Sequence edits in a minibinder against a Trm112 family protein

An isoleucine in a loop of the target, a Trm112 family protein from Gammaproteobacteria, is the most distinctive residue of the binding site, because both contacting helices of the 70-residue starting minibinder converge on it. All structures and changes in binding described here are computed predictions, and none has been checked by experiment.

Target sequence: MDKRLLDILCCPVSKTPVRLLNSSELHALNKAIDAGQVVTVADVAVQGRLSEGLITMDRKVVYRVEDGIPVMLPEEGIGTTQLNDFPAAV

Starting binder sequence: NHKERKIRRTIESFKHLLPESVAKVLEELEGSGISDEEVLLELYEYMKSDPETEKRDIEIAKIYIELVLN

Folding the sequences together gives this model.
């Protein structure tokens, strides 16, 4: 993913800055997706694993990165409060 | 095709990432009958010429367009 975007992108809803999911966060999210336990803000089941994701700095919402391009659509956001084993803030 | 899908996703993301005034111009361009690639390029030219558009927003559009068209 292009580093220039990481420095300037914000959540399209809250305007909170974003960062890349780290490996433990990505693993936890993908494990929950595999178990069928994840829905988007629009209540649509997330069916595929993420290769990359952006998370708001408050760790509340994830947006997927598709082929290196962030998909910044409010309705496709993934709330993290639905995730039981999501890693604590580091 | 894959490129067309990425361009379409970028247009939809811009509606939420860019200021309302710029998003309105984007929607007008969508309605003009030009291709999605042309919508992105025309929006970028508008943003660069608009004194009210912040440099940060111009840079966002520039980087996205580079990623999807190159």
């Amino acid at each position: 993913m292009d580093k220039r975007l990481l420095d300037i992108l914000c959540c399209p809803v809250s305007k909170t800055p974003v960062r890349l999911l780290n490996s433990s966060e990505l693993h936890a999210l993908n494990k929950a997706i595999d178990a069928g336990q994840v829905v988007t803000v629009a209540d649509v089941a997330v069916q595929g694993r993420l290769s990359e994701g952006l998370i708001t700095m408050d760790r509340k919402v994830v947006y997927r990165v598709e082929d290196g391009i962030p998909v910044m659509l409010p309705e496709e956001g993934i709330g993290t409060t639905q995730l039981n084993d999501f890693p604590a803030a580091v | 095709n894959h490129k067309e899908r990425k361009i379409r996703r970028t247009i939809e993301s811009f509606k939420h990432l860019l200021p309302e005034s710029v998003a309105k111009v984007l929607e007008e361009l969508e309605g003009s009958g030009i291709s999605d690639e042309e919508v992105l390029l025309e929006l970028y030219e508008y943003m660069k010429s608009d004194p009210e558009t912040e440099k940060r927003d111009i840079e966002i559009a520039k980087i996205y367009i580079e990623l999807v068209l190159n």

The isoleucine, Ile69, belongs to a nonpolar target surface that continues through Pro70, Val71, Met72, Leu73 and Pro74 and takes in Leu5, Ile8 and Leu9. Charged target residues, including Asp2, Arg4, Arg64, Glu66 and Asp67, lie around it. The binder meets this site with helices 1 and 4. Edits always refer to the binder, and each variant is compared with the parent sequence, the best design up to that point.

Variant 1 combines R5N, R56M and Y64M, and predicted binding is greatly reduced. In helix 1, Arg5 forms a salt bridge with target Glu66. In helix 4, Arg56 rests against target Ile8 and hydrogen bonds to its backbone, while Tyr64 lies against target Leu5, Ile69 and Pro70 and hydrogen bonds to the Pro70 backbone. None of the replacements holds a lasting contact. Methionine offers neither arginine's hydrogen-bond donors nor tyrosine's ring and hydroxyl, but the loss cannot be assigned to one edit.

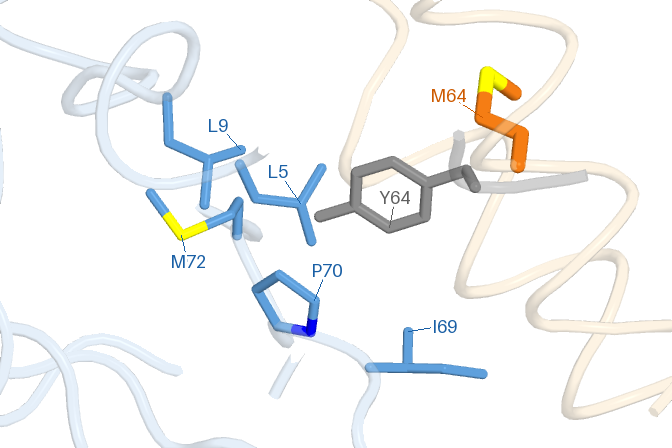
Y64M beside target Leu5, Leu9, Ile69, Pro70 and Met72, with the old side chain in gray, the new one in orange and target residues in blue. Only one of the repeated predictions is pictured each time, with dashes for its possible hydrogen bonds; the text goes by what most predictions agree on, which may be fewer bonds.

Variant 2 carries K6L, H16Y and G31E, and predicted binding is improved. Leu6 in helix 1 takes over the lysine's contact with target Ile69, placing an uncharged side chain against a nonpolar one. Further along that helix, Tyr16 keeps the histidine's contact with target Pro74 and also reaches Leu73. Glu31 in helix 2 stays clear of the target, although replacing a glycine could steady the helix. Any of these may contribute, and all three enter the parent sequence.

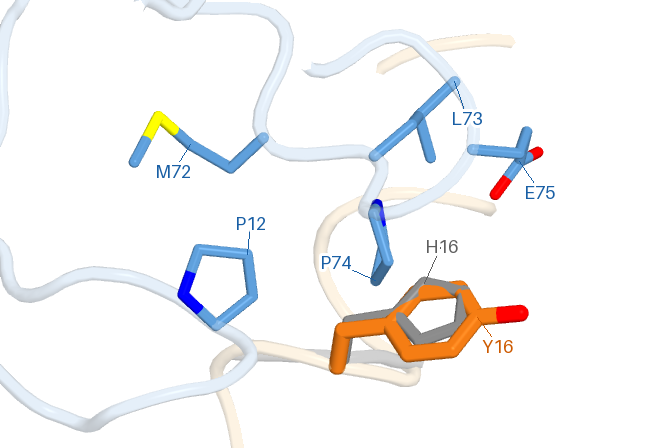
H16Y with target Pro12, Met72, Leu73, Pro74 and Glu75.

Variant 3 makes the single edit L18F, which improves predicted binding. Neither side chain at this loop position engages the target. New contacts appear elsewhere, between binder Arg9 and target Glu66 and between binder Ile60 and target Leu9. The larger ring may adjust how the binder's helices sit, an indirect effect that the contacts do not establish. Phe18 is carried forward.

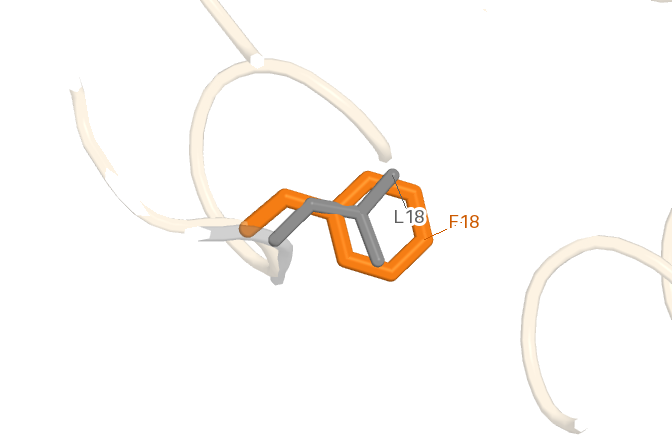
L18F, with no target residue near enough to be drawn.

With R5V, S13D and L67P in variant 4, predicted binding is sharply reduced. Val5 cannot form the salt bridge to target Glu66. Ser13 in helix 1 both hydrogen bonds to the backbone of target Met72 and fits against that residue; Asp13 keeps only the hydrogen bond and brings a charge to a nonpolar surface. Leu67 in helix 4 contacts target Asp2 and Ile69, whereas Pro67 only grazes Ile69 and may distort the helix. Binder Leu17 also loses target Leu9. A new salt bridge from binder Glu59 to target Arg4 evidently does not compensate.

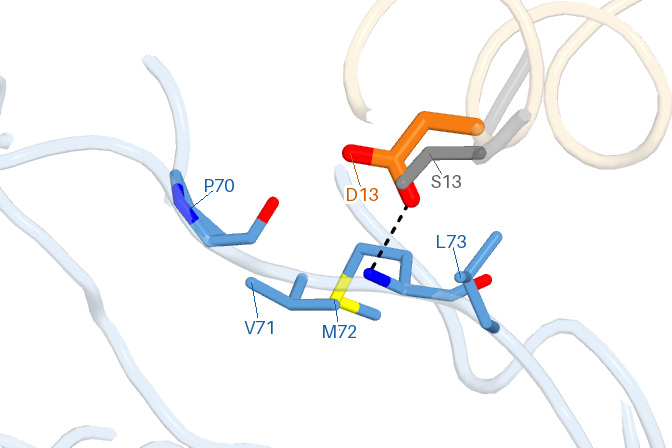
S13D with target Pro70, Val71, Met72 and Leu73.

Variant 5 introduces H2K and leaves predicted binding essentially unchanged. His2, at the start of helix 1, touches and hydrogen bonds to target Asp67. Lys2 stays against the same residue and forms a salt bridge instead. One polar interaction appears to be worth about as much as the other, and the parent sequence keeps His2.

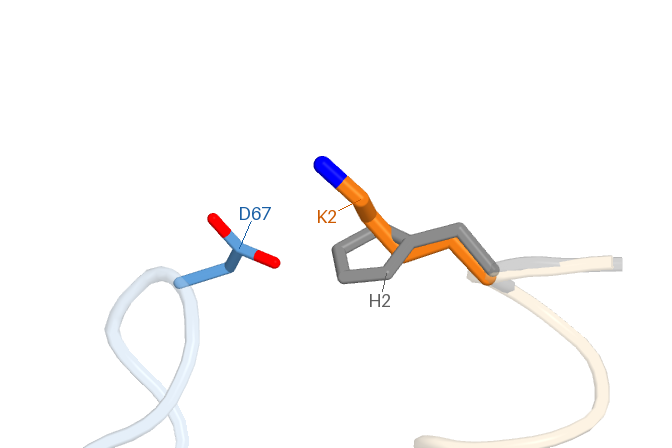
H2K next to target Asp67.

For variant 6, with R9L, V39T and T53S, predicted binding is again about unchanged. Arg9 in helix 1 lies against target Val71 and Glu66 and forms salt bridges with Glu66 and Glu76. Leu9 retains only the Val71 contact, and binder Arg5 now sits near the similarly charged target Arg64. Position 39 in helix 3 and position 53 in a loop do not engage the target before or after. The Arg9 salt bridges thus seem dispensable, perhaps because leucine suits the nonpolar valine. These edits are not adopted.

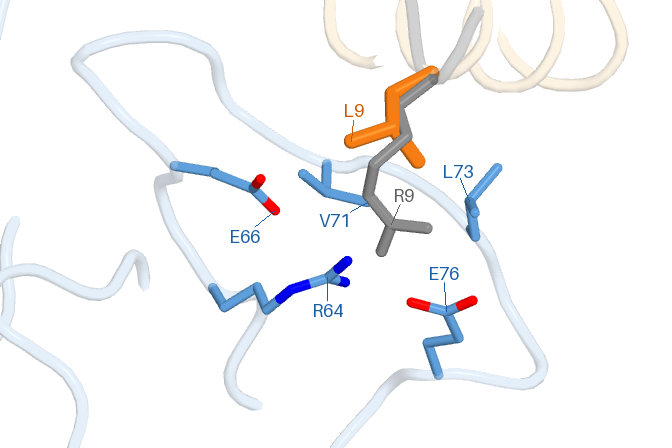
R9L with target Arg64, Glu66, Val71, Leu73 and Glu76.

E4K, the only edit in variant 7, has no appreciable effect on predicted binding. It reverses a charge in helix 1, but neither side chain makes a persistent contact with the target, which probably explains the tolerance. Glu4 stays.

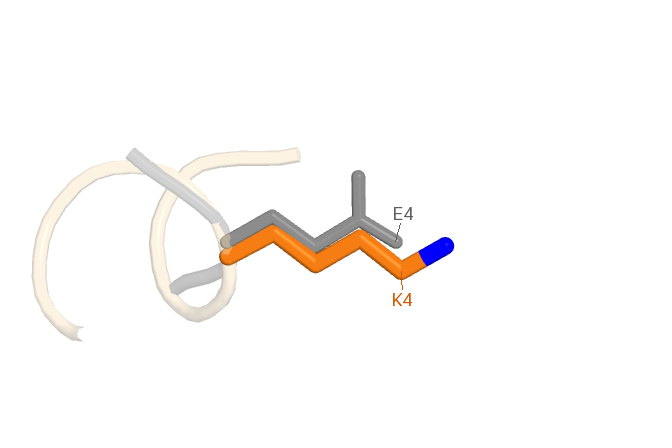
E4K, with no target residue within drawing range.

Variant 8 contains R5M alone, and predicted binding is effectively unchanged. Met5 gives up the salt bridge to target Glu66 without finding another partner, and binder Arg9 no longer rests against that glutamate. This salt bridge therefore seems to add little, and its loss is unlikely to account for variants 1 and 4. Arg5 remains in the parent sequence.

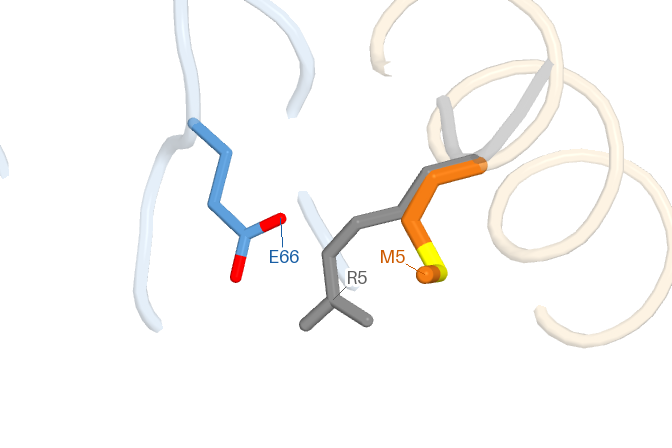
R5M next to target Glu66.

In variant 9, I60V leaves predicted binding about where it was. Ile60 in helix 4 touches target Ile8 and Leu9, while valine, one carbon smaller, reaches only Ile8. A branched nonpolar side chain against Ile8 appears sufficient here. The edit is not kept.

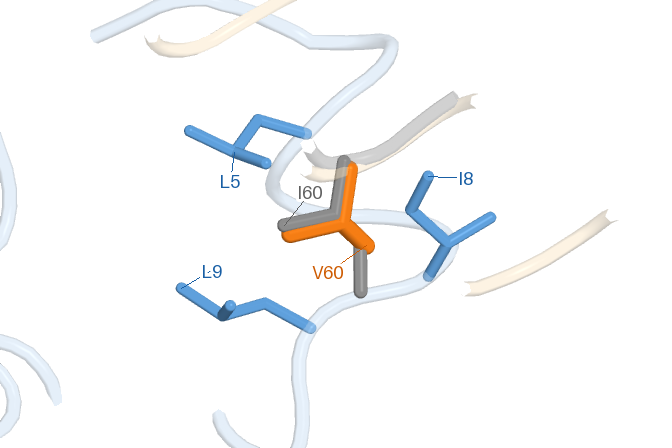
I60V with target Leu5, Ile8 and Leu9.

Variant 10 joins L6M, L17V and Y64L, and predicted binding is reduced. Met6 preserves the contacts that Leu6 makes with target Glu66 and Ile69. Leu17 in helix 1 spans target Leu9 and Met72, but the shorter Val17 reaches only Met72. Leu64 remains against target Leu5 and Pro70 while losing Ile69 and, having no hydroxyl, the hydrogen bond to the Pro70 backbone. The smaller side chains at 17 and 64 are the likelier causes, though their effects cannot be separated.

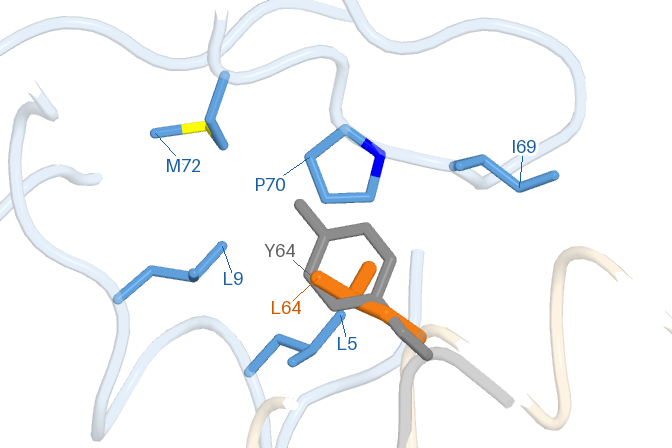
Y64L with target Leu5, Leu9, Ile69, Pro70 and Met72.

Variant 11 comprises S13A, Y16L and Y64T, and the reduction in predicted binding is large. Ala13 touches target Leu73 but loses Met72, including the backbone hydrogen bond. Leu16 holds target Pro74 and lets go of Leu73. Thr64 only brushes target Leu5 and Ile69, and its hydroxyl does not take over the bond to Pro70. Binder Leu17 again loses target Leu9. Removing the links from both helices to the backbone of this target loop plausibly explains much of the decline.

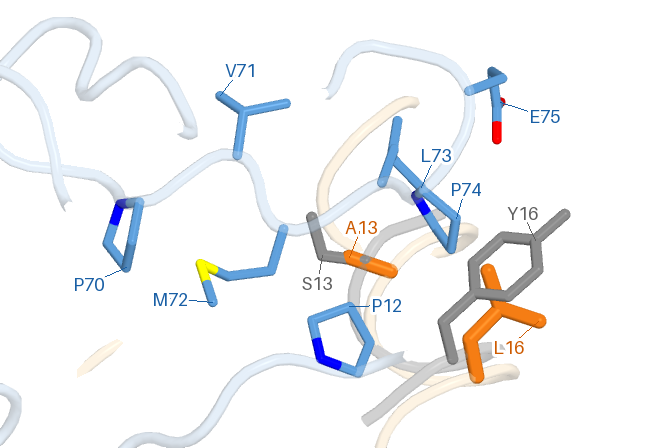
Y16L and S13A with target Pro12, Pro70, Val71, Met72, Leu73, Pro74 and Glu75.

Y16K, L17Y and I63Y make up variant 12, whose predicted binding is strongly reduced. Lys16 contacts only target Pro74. Tyr17 keeps target Leu9 and Met72, adds Pro12 and hydrogen bonds to the Cys10 backbone. In helix 4, Tyr63 keeps the isoleucine's contacts with target Arg4 and Leu5 but trades Asp2 for Ile8, which binder Glu59 stops touching. The contacts alone do not explain so large a loss. The two new rings may be too bulky for places that accommodate leucine and isoleucine.

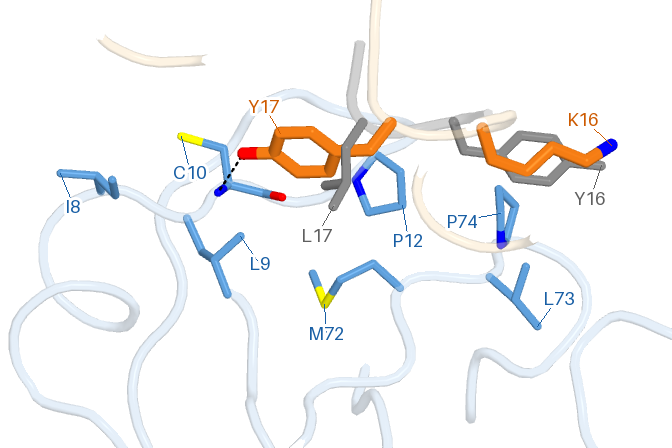
L17Y and Y16K with target Ile8, Leu9, Cys10, Pro12, Met72, Leu73 and Pro74.

Variant 13 restores the starting histidine with Y16H, and predicted binding is nearly unchanged. His16 keeps target Pro74 and loses Leu73, so the tyrosine's extra reach seems to matter little. By inference, the gain in variant 2 owes more to K6L, G31E or the combination than to H16Y itself. Tyr16 is retained.

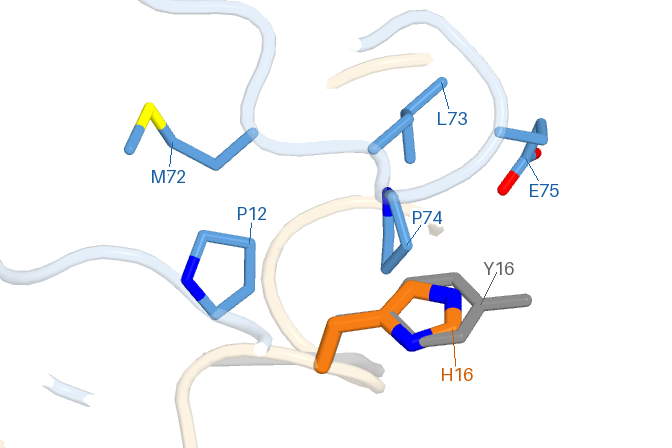
Y16H with target Pro12, Met72, Leu73, Pro74 and Glu75.

Variant 14 brings together R9L, S35D and V68L, and predicted binding is improved. As in variant 6, binder Leu9 keeps target Val71 and forgoes the salt bridges, while binder Arg5 approaches target Arg64. Position 35, in a loop, is out of contact with either side chain. In helix 4, Val68 by now only skims target Ile69, whereas the longer Leu68 settles against it. Since R9L brought no gain in variant 6, this fuller cover of Ile69 is the most plausible cause, although V68L is not tested alone. All three edits join the parent sequence.

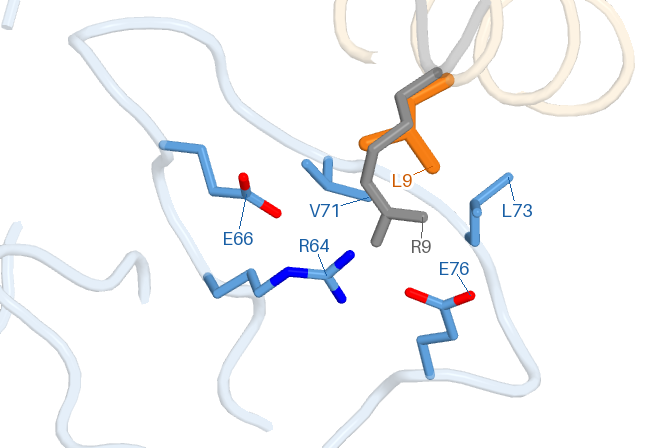
R9L with target Arg64, Glu66, Val71, Leu73 and Glu76.

Variant 15 has S13R, E59F and E66D, which together greatly reduce predicted binding. Arg13 maintains the serine's contact and hydrogen bond with target Met72, but binder Leu17 loses target Leu9 and Met72, and binder Ile60 loses target Leu9. The long arginine may be holding the surfaces apart. In helix 4, Phe59 keeps target Ile8 and adds Arg4, while shortening binder Glu66 to aspartate breaks its salt bridge with Arg4. Crowding and the lost charge pair could both contribute.

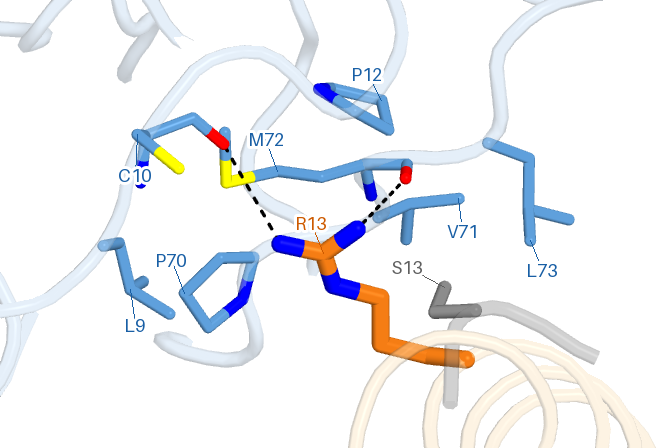
S13R with target Leu9, Cys10, Pro12, Pro70, Val71, Met72 and Leu73.

With Y16K alone in variant 16, predicted binding is essentially unchanged. Like histidine, lysine keeps target Pro74 and gives up Leu73, presumably using the nonpolar part of its chain. This suggests that the loss in variant 12 comes from L17Y, I63Y or both. The edit is not adopted.

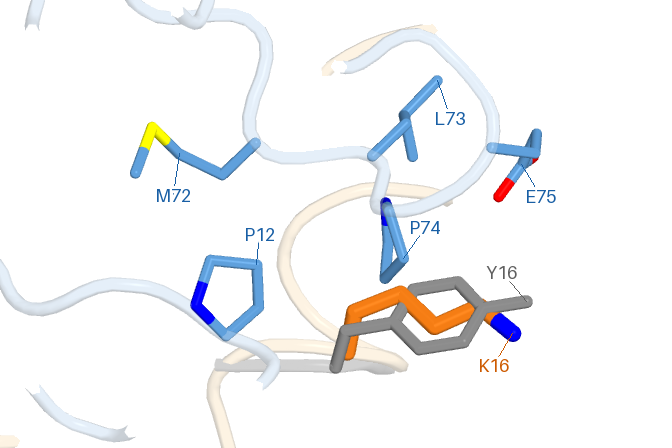
Y16K with target Pro12, Met72, Leu73, Pro74 and Glu75.

The best design overall is variant 14, which carries K6L, R9L, H16Y, L18F, G31E, S35D and V68L. Its predicted binding is greatly improved over the starting binder, and its interface is modelled with confidence.

Final binder sequence: NHKERLIRLTIESFKYLFPESVAKVLEELEESGIDDEEVLLELYEYMKSDPETEKRDIEIAKIYIELLLN

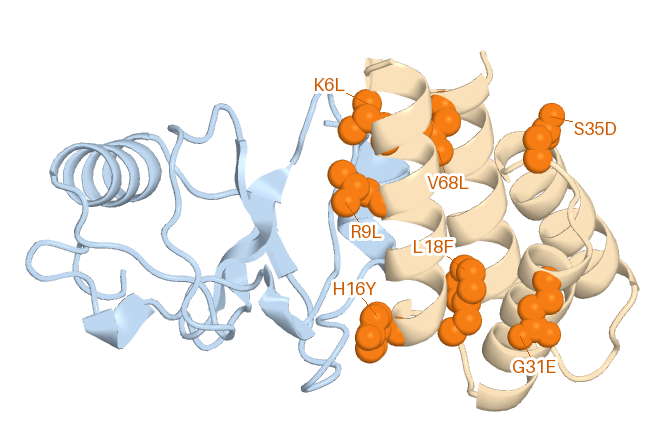
The whole final complex, with the target in pale blue, the binder in pale orange and side chains that differ from the start as orange spheres.

For this target, the predictions favor close nonpolar cover of Ile69, supplied by binder Leu6, Tyr64, Leu67 and Leu68, together with hydrogen bonds to the neighboring backbone. Binder position 64 appears to need both the ring and the hydroxyl of tyrosine, which bonds to target Pro70, and position 13 a small, neutral hydrogen-bonding residue such as serine against target Met72. Every variant that replaces either has reduced predicted binding, though always alongside other edits. Medium-sized aliphatic side chains are favored at binder positions 17, 60 and 63, facing target Leu5, Ile8, Leu9 and Met72. Phenylalanine is favored at binder position 18 despite lying outside the interface.

The predictions are permissive at binder positions 2, 4, 5, 9 and 16, and the salt bridges tested on helix 1 appear to offer little. Binder Arg56 and Glu66, which engage target Ile8 and Arg4, are best kept, since they are altered only in variants with much weaker predicted binding. With the same caution about combined edits, the predictions argue against shrinking Tyr64 or Leu17, placing a charged or long side chain at binder position 13, crowding positions 17 and 63 with aromatic rings, and putting proline into helix 4.